# Mutating a nanobody against an XRE-family helix-turn-helix domain

The target is the XRE-family helix-turn-helix domain of a DNA-binding transcriptional regulator from Bacteroidales.

Target sequence: MEFRIKEILKERGITALTLAKGIEMTQANLSNIMTGKTKPSLDTLEKIASALNVPITDLFERSKQNTITCPKCGTALEIKEKESYNVDEDPLTK

Starting nanobody (VHH): QVQLQESGGGLVQPGGSLRLSCAASGFTFDYSNDSWVRQAPGEGREWVSDINRSGTMKFYADSVKGRFTIARDNVKNTLYLLMDSLKSDDTAVYYCARQERLDPDDPFDYIEHWGQGTQVTVSS

Modelled complex:
Amino acid sequence: MEFRIKEILKERGITALTLAKGIEMTQANLSNIMTGKTKPSLDTLEKIASALNVPITDLFERSKQNTITCPKCGTALEIKEKESYNVDEDPLTK
Amino acid sequence: QVQLQESGGGLVQPGGSLRLSCAASGFTFDYSNDSWVRQAPGEGREWVSDINRSGTMKFYADSVKGRFTIARDNVKNTLYLLMDSLKSDDTAVYYCARQERLDPDDPFDYIEHWGQGTQVTVSS
Repeated sequence: MEFRIKEILKERGITALTLAKGIEMTQANLSNIMTGKTKPSLDTLEKIASALNVPITDLFERSKQNTITCPKCGTALEIKEKESYNVDEDPLTK
Repeated sequence: QVQLQESGGGLVQPGGSLRLSCAASGFTFDYSNDSWVRQAPGEGREWVSDINRSGTMKFYADSVKGRFTIARDNVKNTLYLLMDSLKSDDTAVYYCARQERLDPDDPFDYIEHWGQGTQVTVSS
């Protein structure tokens, strides 16, 4: 089974090096997981999903973040993604 | 090519605060990760923090979590590192780096651009 890690890295604009640093994994080990040479544990997949800020299910299939089902009517509703965090408010004035 | 210039280093007392800046100039790829890396005398380079292009994902080494904050301003094309609760072990030359993706479909196909470094010394 191939994981959607590569697609998520592209969407989030981060390198494999950054992900590897964030989960304390070598780039070689991460590359082996992404190419299917190594089968990761569930714990490893949880670390990857957490670092990428996605549900673990997104590693296997496309996220359904753009729609939800209305609990009263059952109609699919579109969810807009949160605006990217802007750091203009950092402590430049300190 | 991108040119990176750190500033804001200096001498501070233990427990003090310092803000580092890294100004990028020249051509930039807005789809890059930015990093702070430090090197103490006689030691190898130690990764400190990374931030993605949009600033929505930030990563820290365990040695600096809770004390350092990474930020970027994409309008000014500037990377920041806010350092609080500084300790003598934080004494190092601090470098900024920018990882520019060469192929948007290959997260391993990137080049790194490095600044010249700024000295941070924590001593009473």

The site is mostly helical. It draws on target residues from Lys6 to Met34, including the Gly13–Thr15 loop, and on Ala51 to Asn53. Numbering is sequential along each chain and follows no antibody scheme.

Every structure here is computed, and every verdict on binding comes from a prediction, not a measurement. The starting nanobody, which the model cannot place reliably on the target, is the first running best.

## Round 1: p.Ile111Glu

The CDR3 mutation p.Ile111Glu leaves predicted binding about the same. Neither version settles into a dependable pose, so there are no contacts to compare. The mutation is not kept.

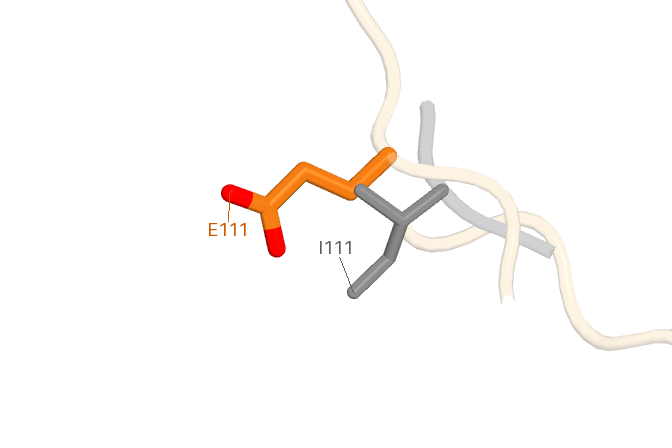
Close-up of p.Ile111Glu, with the old side chain gray and the new one orange; target residues, blue in these close-ups, are too distant to be drawn. In every panel, a dashed line is a polar contact in that particular model; the description keeps to bonds found in a majority of the models.

## Round 2: p.Ser54Asp and p.Glu112Leu

With p.Ser54Asp in CDR2 and p.Glu112Leu in CDR3, the modelled interaction gets stronger. The nanobody now has a defined pose, yet neither new residue keeps a consistent contact with the target. The effect may be indirect and cannot be assigned to either mutation alone. Both enter the running best.

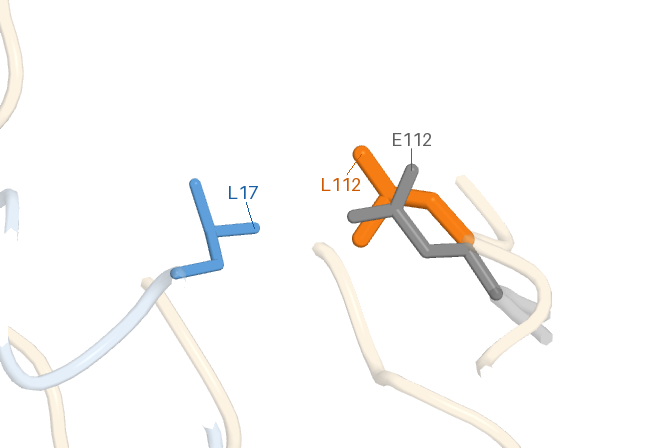
Close-up of p.Glu112Leu with target Leu17.

## Round 3: p.Pro107His

In CDR3, p.Pro107His is predicted to impair binding. The proline rests against target Lys6, Leu9, Thr15 and Ala16, and its backbone hydrogen-bonds to that of Ala16. With histidine, the pose becomes uncertain. Proline's compact ring probably both fits this patch and shapes the loop, and it stays.

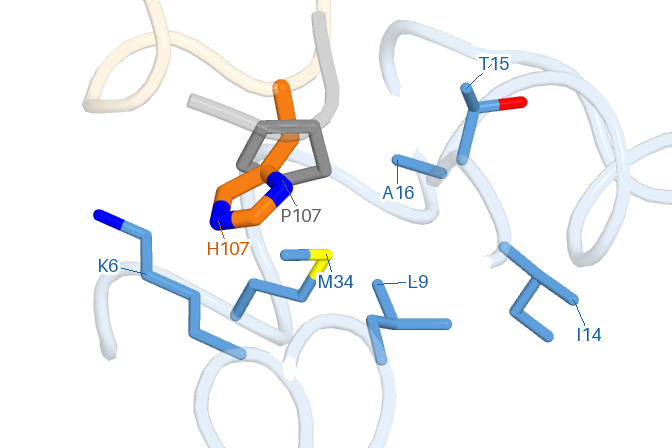
Mutation p.Pro107His among target Lys6, Leu9, Thr15 and Ala16.

## Round 4: p.Gln99Arg

The CDR3 mutation p.Gln99Arg makes the nanobody less likely to bind, by the model. The glutamine hydrogen-bonds to target Thr15 and Thr18 and lies against Thr15 and Leu17, whereas the arginine variant has no reliable placement. Arginine may be too long for this polar niche, or its charge unwelcome near target Lys21. The running best is unchanged.

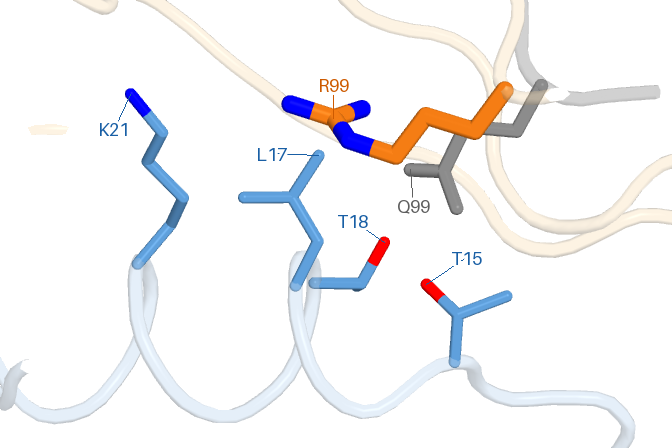
The p.Gln99Arg variant laid onto the earlier pose, with target Thr15, Leu17, Thr18 and Lys21.

## Round 5: p.Asn52Glu

After p.Asn52Glu in CDR2, the modelled interaction gets weaker. The asparagine hydrogen-bonds to the backbone of target Arg12 and touches Ile14; glutamate yields no trustworthy pose. An amide can donate a hydrogen bond to a backbone carbonyl and a carboxylate cannot, which may explain the loss. Asparagine is retained.

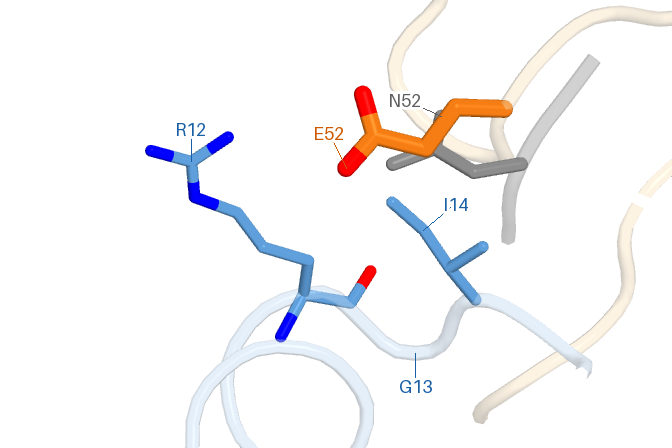
Mutation p.Asn52Glu beside target Arg12, Gly13 and Ile14.

## Round 6: p.Ile111Glu

Tried again on the round 2 design, p.Ile111Glu is predicted to improve binding. Neither side chain engages the target steadily. Elsewhere, binder Tyr110 gains packing against target Gln27, and binder Asn33 loses packing against target Thr18. An indirect adjustment of CDR3 is plausible, and the contrast with round 1 shows that a mutation's effect depends on its background. Glu111 joins the running best.

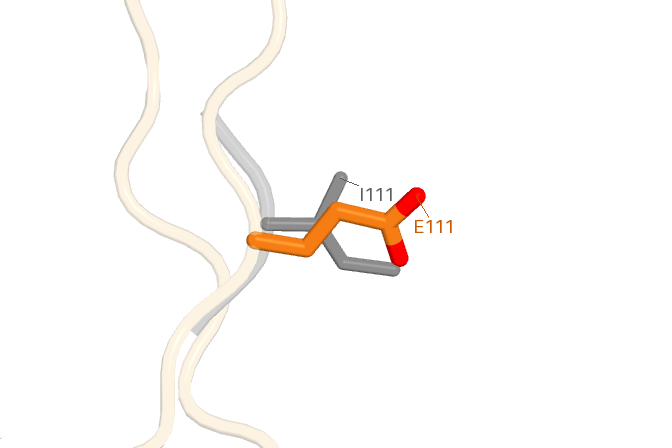
Close-up of p.Ile111Glu, with no target residue near enough to draw.

## Round 7: p.Thr56Ser

The CDR2 mutation p.Thr56Ser weakens the modelled interaction and is dropped. Neither residue has a lasting target contact, but binder Arg53 loses its packing and backbone hydrogen bond with target Gly13. New packing, of binder Asn33 on target Thr18 and binder Tyr110 on target Thr15, does not compensate. Threonine's branched side chain may help hold CDR2 in shape.

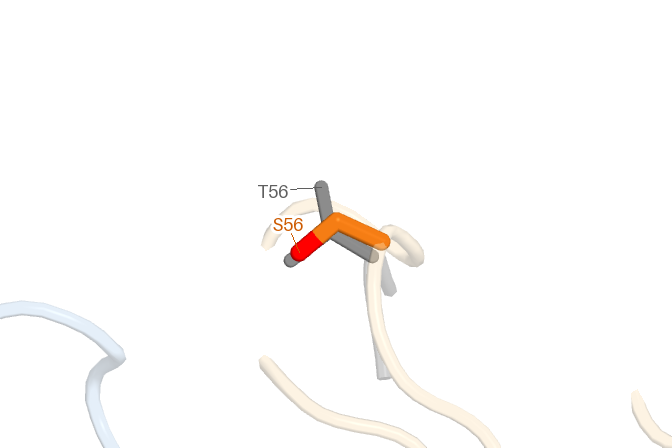
Close-up of p.Thr56Ser, with no target residue in drawing range.

## Round 8: p.Phe59His and p.Tyr110Phe

Together, p.Phe59His in CDR2 and p.Tyr110Phe in CDR3 make the nanobody far less likely to bind, by the model. Phe59 had covered target Thr18, Gly22 and Ala51, while Tyr110 met target Leu17 and Gln27 and hydrogen-bonded to the latter. The variant cannot be placed with confidence. The more polar ring at 59, the missing hydroxyl at 110, or both could be responsible. Neither is kept.

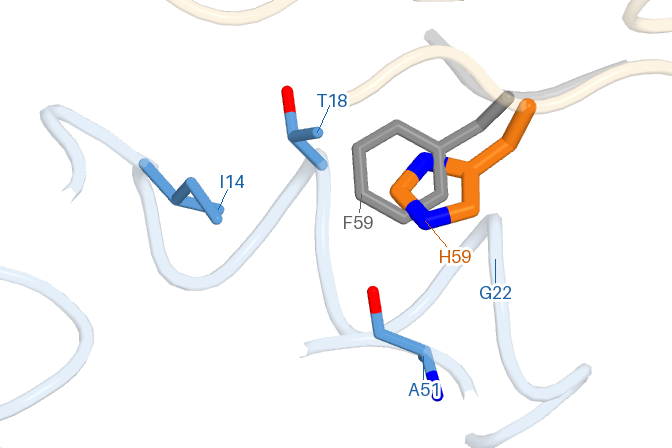
Mutation p.Phe59His laid onto the earlier pose, with target Ile14, Thr18, Gly22 and Ala51.

## Round 9: p.Phe108Leu

In CDR3, p.Phe108Leu is predicted to impair binding. Phenylalanine lies across target Ala16, Ser31 and Met34. Leucine keeps Ala16 and Ser31 and reaches Gln27 but loses Met34, and neighbouring binder Pro107 stops packing against target Ala16. Being hydrophobic seems insufficient here without the broad, flat ring, and Phe108 stays.

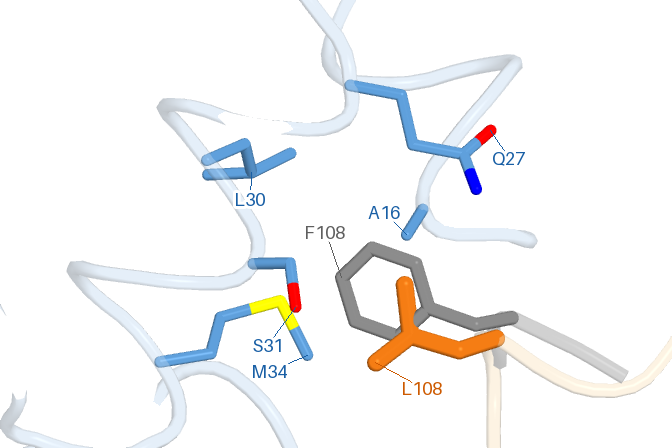
Mutation p.Phe108Leu with target Ala16, Gln27, Leu30, Ser31 and Met34.

## Round 10: p.Asp105Glu and p.Pro107Gln

With p.Asp105Glu and p.Pro107Gln in CDR3, the modelled interaction gets much weaker. Asp105 had formed a salt bridge with target Lys10, next to the proline's patch, and no clear pose survives. Glutamate preserves the charge, so round 3 makes the lost proline a suspect, though the two effects are not separated. The pair is discarded.

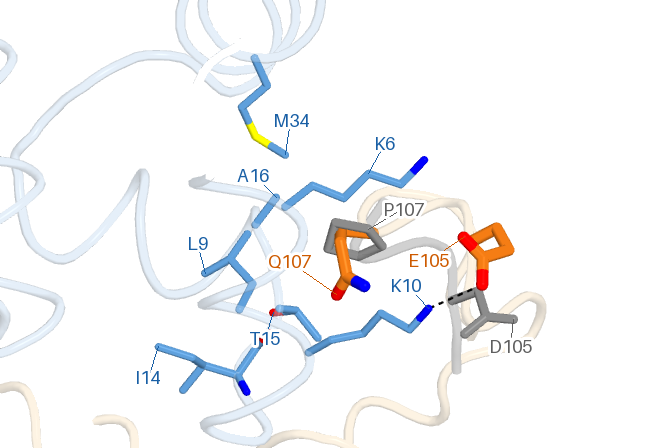
Mutations p.Pro107Gln and p.Asp105Glu near target Lys6, Leu9, Lys10, Thr15 and Ala16.

## Round 11: p.Asn33Leu and p.Asp105Gln

Combining p.Asn33Leu in CDR1 with p.Asp105Gln is predicted to impair binding severely. Asn33 hydrogen-bonds to the backbone of target Gly13 and Thr15 and to the side chains of Thr15 and Thr18. Leucine's side chain cannot do this, and glutamine at 105 lacks the charge to pair with target Lys10. Either could explain why the variant finds no settled pose, and neither is carried forward.

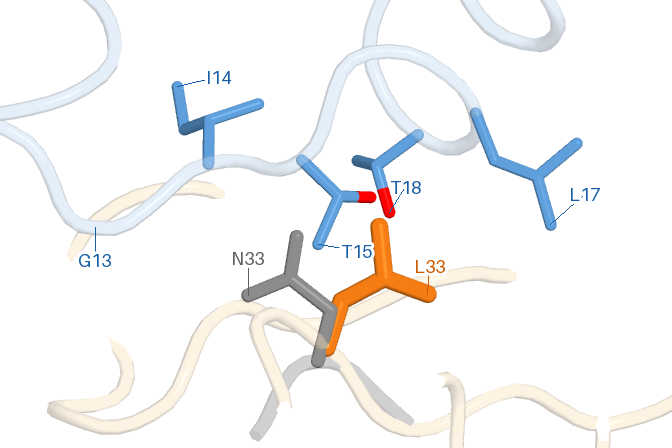
Mutation p.Asn33Leu laid onto the earlier pose, with target Gly13, Ile14, Thr15 and Thr18.

## Round 12: p.Phe108Asp

Mutation p.Phe108Asp leaves the design far less likely to bind, by the model, and is rejected. The ring's contacts with target Ala16, Ser31 and Met34 give way to an unresolved pose. Burying a short, charged side chain on this largely nonpolar surface is probably costly.

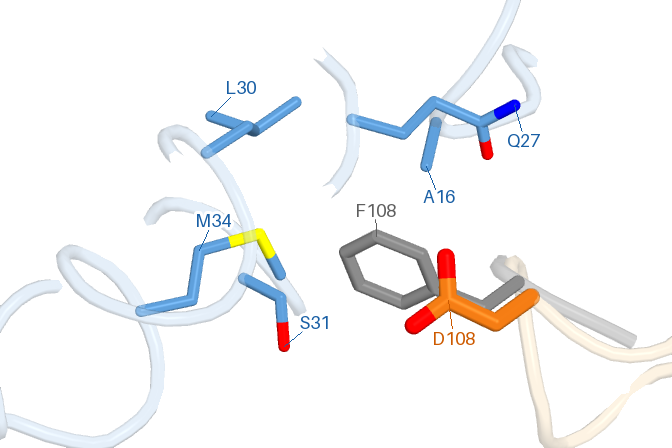
The p.Phe108Asp variant laid onto the earlier pose, with target Ala16, Gln27, Leu30, Ser31 and Met34.

## Round 13: p.Asn33Ile

On its own, p.Asn33Ile makes the modelled interaction much weaker. Isoleucine touches target Ile14 and Thr18 but makes none of asparagine's hydrogen bonds, and binder Arg53 lets go of target Gly13. Gains elsewhere, including a salt bridge from binder Asp50 to target Lys21, do not offset this. The polar network appears to matter more than nonpolar packing here, and Asn33 remains.

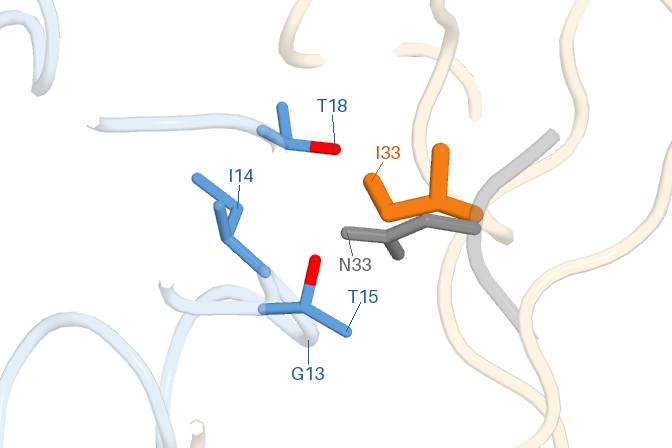
Mutation p.Asn33Ile against target Gly13, Ile14, Thr15 and Thr18.

## Round 14: p.Phe108Tyr

The model predicts that p.Phe108Tyr impairs binding. Tyrosine keeps the old contacts, adds target Gln27 and hydrogen-bonds to the backbone of Gln27 and Ser31. However, binder Tyr110 loses its own packing against target Gln27. The hydroxyl may crowd that neighbour, or cost more to strip of water than its bonds return. Phenylalanine is kept.

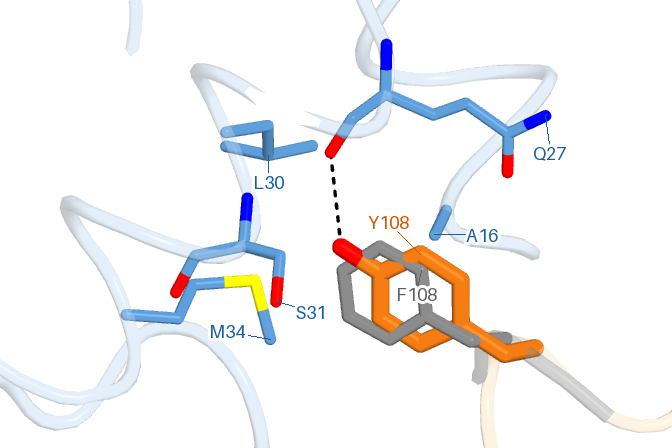
Mutation p.Phe108Tyr with target Ala16, Gln27, Leu30, Ser31 and Met34.

## Round 15: p.Arg101Leu

With p.Arg101Leu in CDR3, the modelled interaction gets much stronger. Arginine leaned on target Thr15 and leucine only grazes it, so direct contact does not explain the gain. Binder Tyr31 now meets target Gly13, binder Asn33 regains packing against target Thr18, and binder Asp105 adds a backbone hydrogen bond to target Lys6, though binder Gln99 packs against target Thr15 no longer. Removing a long, positive side chain may let the loops settle onto this lysine-rich site. The variant becomes the running best.

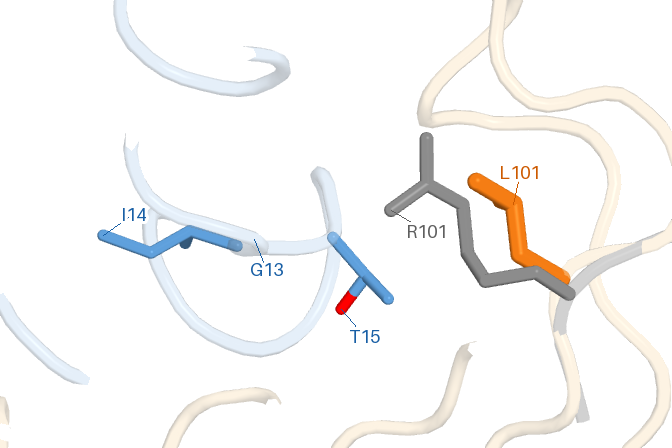
Mutation p.Arg101Leu beside target Gly13, Ile14 and Thr15.

## Round 16: p.Asn33Trp and p.Pro107Ile

Carrying p.Asn33Trp and p.Pro107Ile, the nanobody is far less likely to bind, by the model. The pair replaces both the amide bonded to the target's Gly13–Thr15 loop and the proline seated by target Ala16, and no credible pose remains. Each position has already proved sensitive alone, so both may contribute. The running best stands.

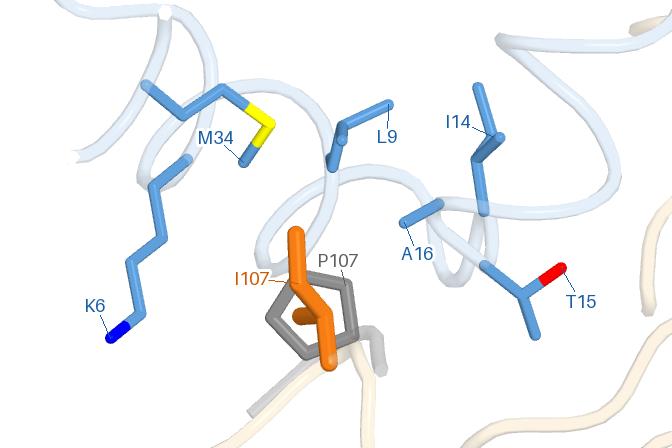
Mutation p.Pro107Ile among target Lys6, Leu9, Thr15 and Ala16.

## Round 17: p.Gln99Glu and p.Leu112Glu

Pairing p.Gln99Glu with p.Leu112Glu is predicted to impair binding greatly. Glu99 preserves the hydrogen bonds to target Thr15 and Thr18 and adds a salt bridge to Lys21. Glu112, which reverses part of round 2, brushes target Leu17 and Lys21 where leucine had no steady contact. Binder Tyr31 gains contacts, while binder Phe59 loses target Gly22 and binder Pro107 loses target Thr15. These shifts do not readily explain so large a drop, though partly burying new charges might. Both mutations are set aside.

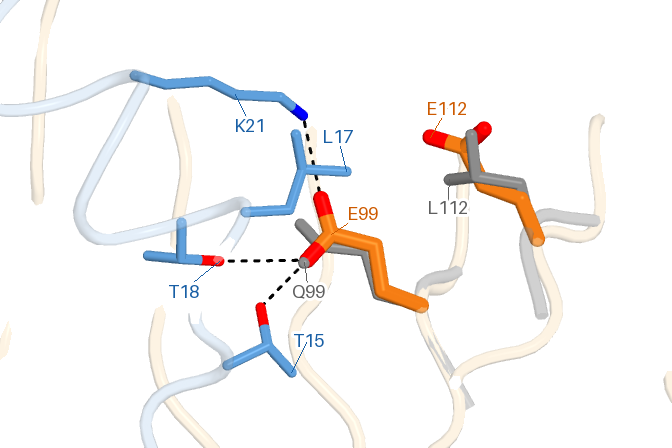
Mutations p.Gln99Glu and p.Leu112Glu, with the old binder laid onto the new pose, near target Thr15, Leu17, Thr18 and Lys21.

## Round 18: p.Phe59Trp and p.Pro107Trp

After p.Phe59Trp and p.Pro107Trp, the modelled interaction gets far weaker. Trp59 touches target Ile14 and Thr18, giving up Gly22 and Ala51. Trp107 reaches target Met34 but loses Leu9, Thr15 and the backbone hydrogen bond with Ala16. The bulkier rings probably shift the interface, since binder Phe108 also loses target Leu30. Their separate effects are unknown, and neither is adopted.

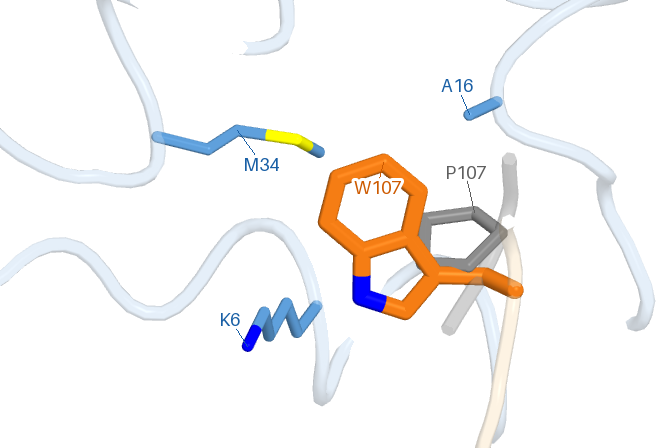
Mutation p.Pro107Trp, with the old binder laid onto the new pose, near target Lys6, Ala16 and Met34.

## Round 19: p.Phe108Arg

By the model, p.Phe108Arg makes binding less likely. In the running best, the ring spans target Ala16, Gln27, Leu30, Ser31 and Met34. Arginine retains Ala16 and Met34 and hydrogen-bonds to Ser31, but brings a positive charge close to target Lys6. Reduced packing and repulsion are plausible causes, and the mutation is not kept.

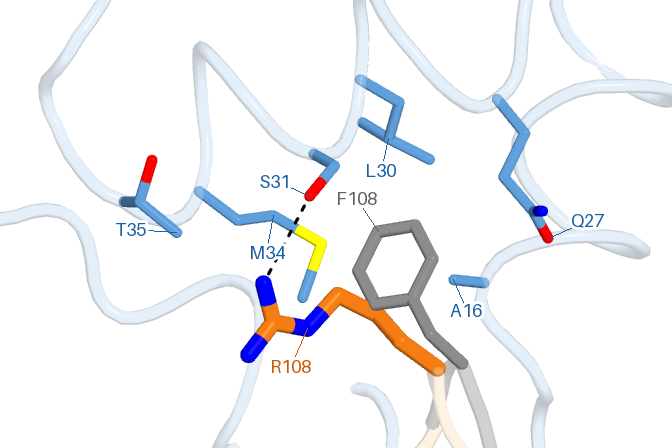
Mutation p.Phe108Arg with target Ala16, Gln27, Leu30, Ser31, Met34 and Thr35.

## The overall best design

The round 15 design is the best overall, carrying p.Ser54Asp, p.Arg101Leu, p.Ile111Glu and p.Glu112Leu. Its interface is modelled with confidence, and its predicted binding is far stronger than that of the start.

Final sequence: QVQLQESGGGLVQPGGSLRLSCAASGFTFDYSNDSWVRQAPGEGREWVSDINRDGTMKFYADSVKGRFTIARDNVKNTLYLLMDSLKSDDTAVYYCARQELLDPDDPFDYELHWGQGTQVTVSS

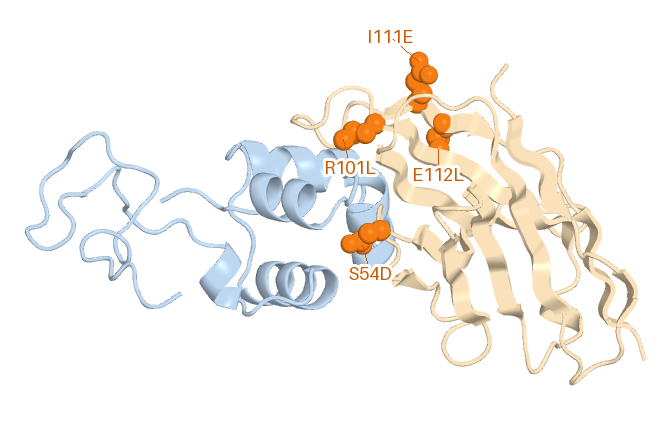
The whole final complex, with the target pale blue, the binder pale orange and the side chains that differ from the start as orange spheres.

## What this target wants from a binder

At the centre of the site, the predictions favor neutral amides. Binder Asn33, Asn52 and Gln99 together hydrogen-bond to the target backbone at Arg12, Gly13 and Thr15 and to the Thr15 and Thr18 side chains. Hydrophobic replacement at 33 and charged replacements at 52 and 99 fare poorly.

Around that centre, they favor closely fitting rings: proline at 107 against target Leu9 and Ala16, and phenylalanine at 108 across target Ala16, Leu30 and Met34. Binder Phe59 covers target Gly22 and Ala51, binder Tyr110 engages target Leu17 and Gln27, and binder Asp105 pairs with target Lys10. These last three were changed only in pairs of mutations, so their individual needs are less certain.

The predicted gains come from positions with little or no direct contact: leucine at 101, glutamate at 111, and Asp54 together with Leu112. The predictions therefore favor preserving the contacting side chains and varying their surroundings, although even a small change there, such as serine at 56, can cost. They disfavor replacing the proline at 107, putting charge at 108, and disturbing a good fit for the sake of an extra hydrogen bond or salt bridge.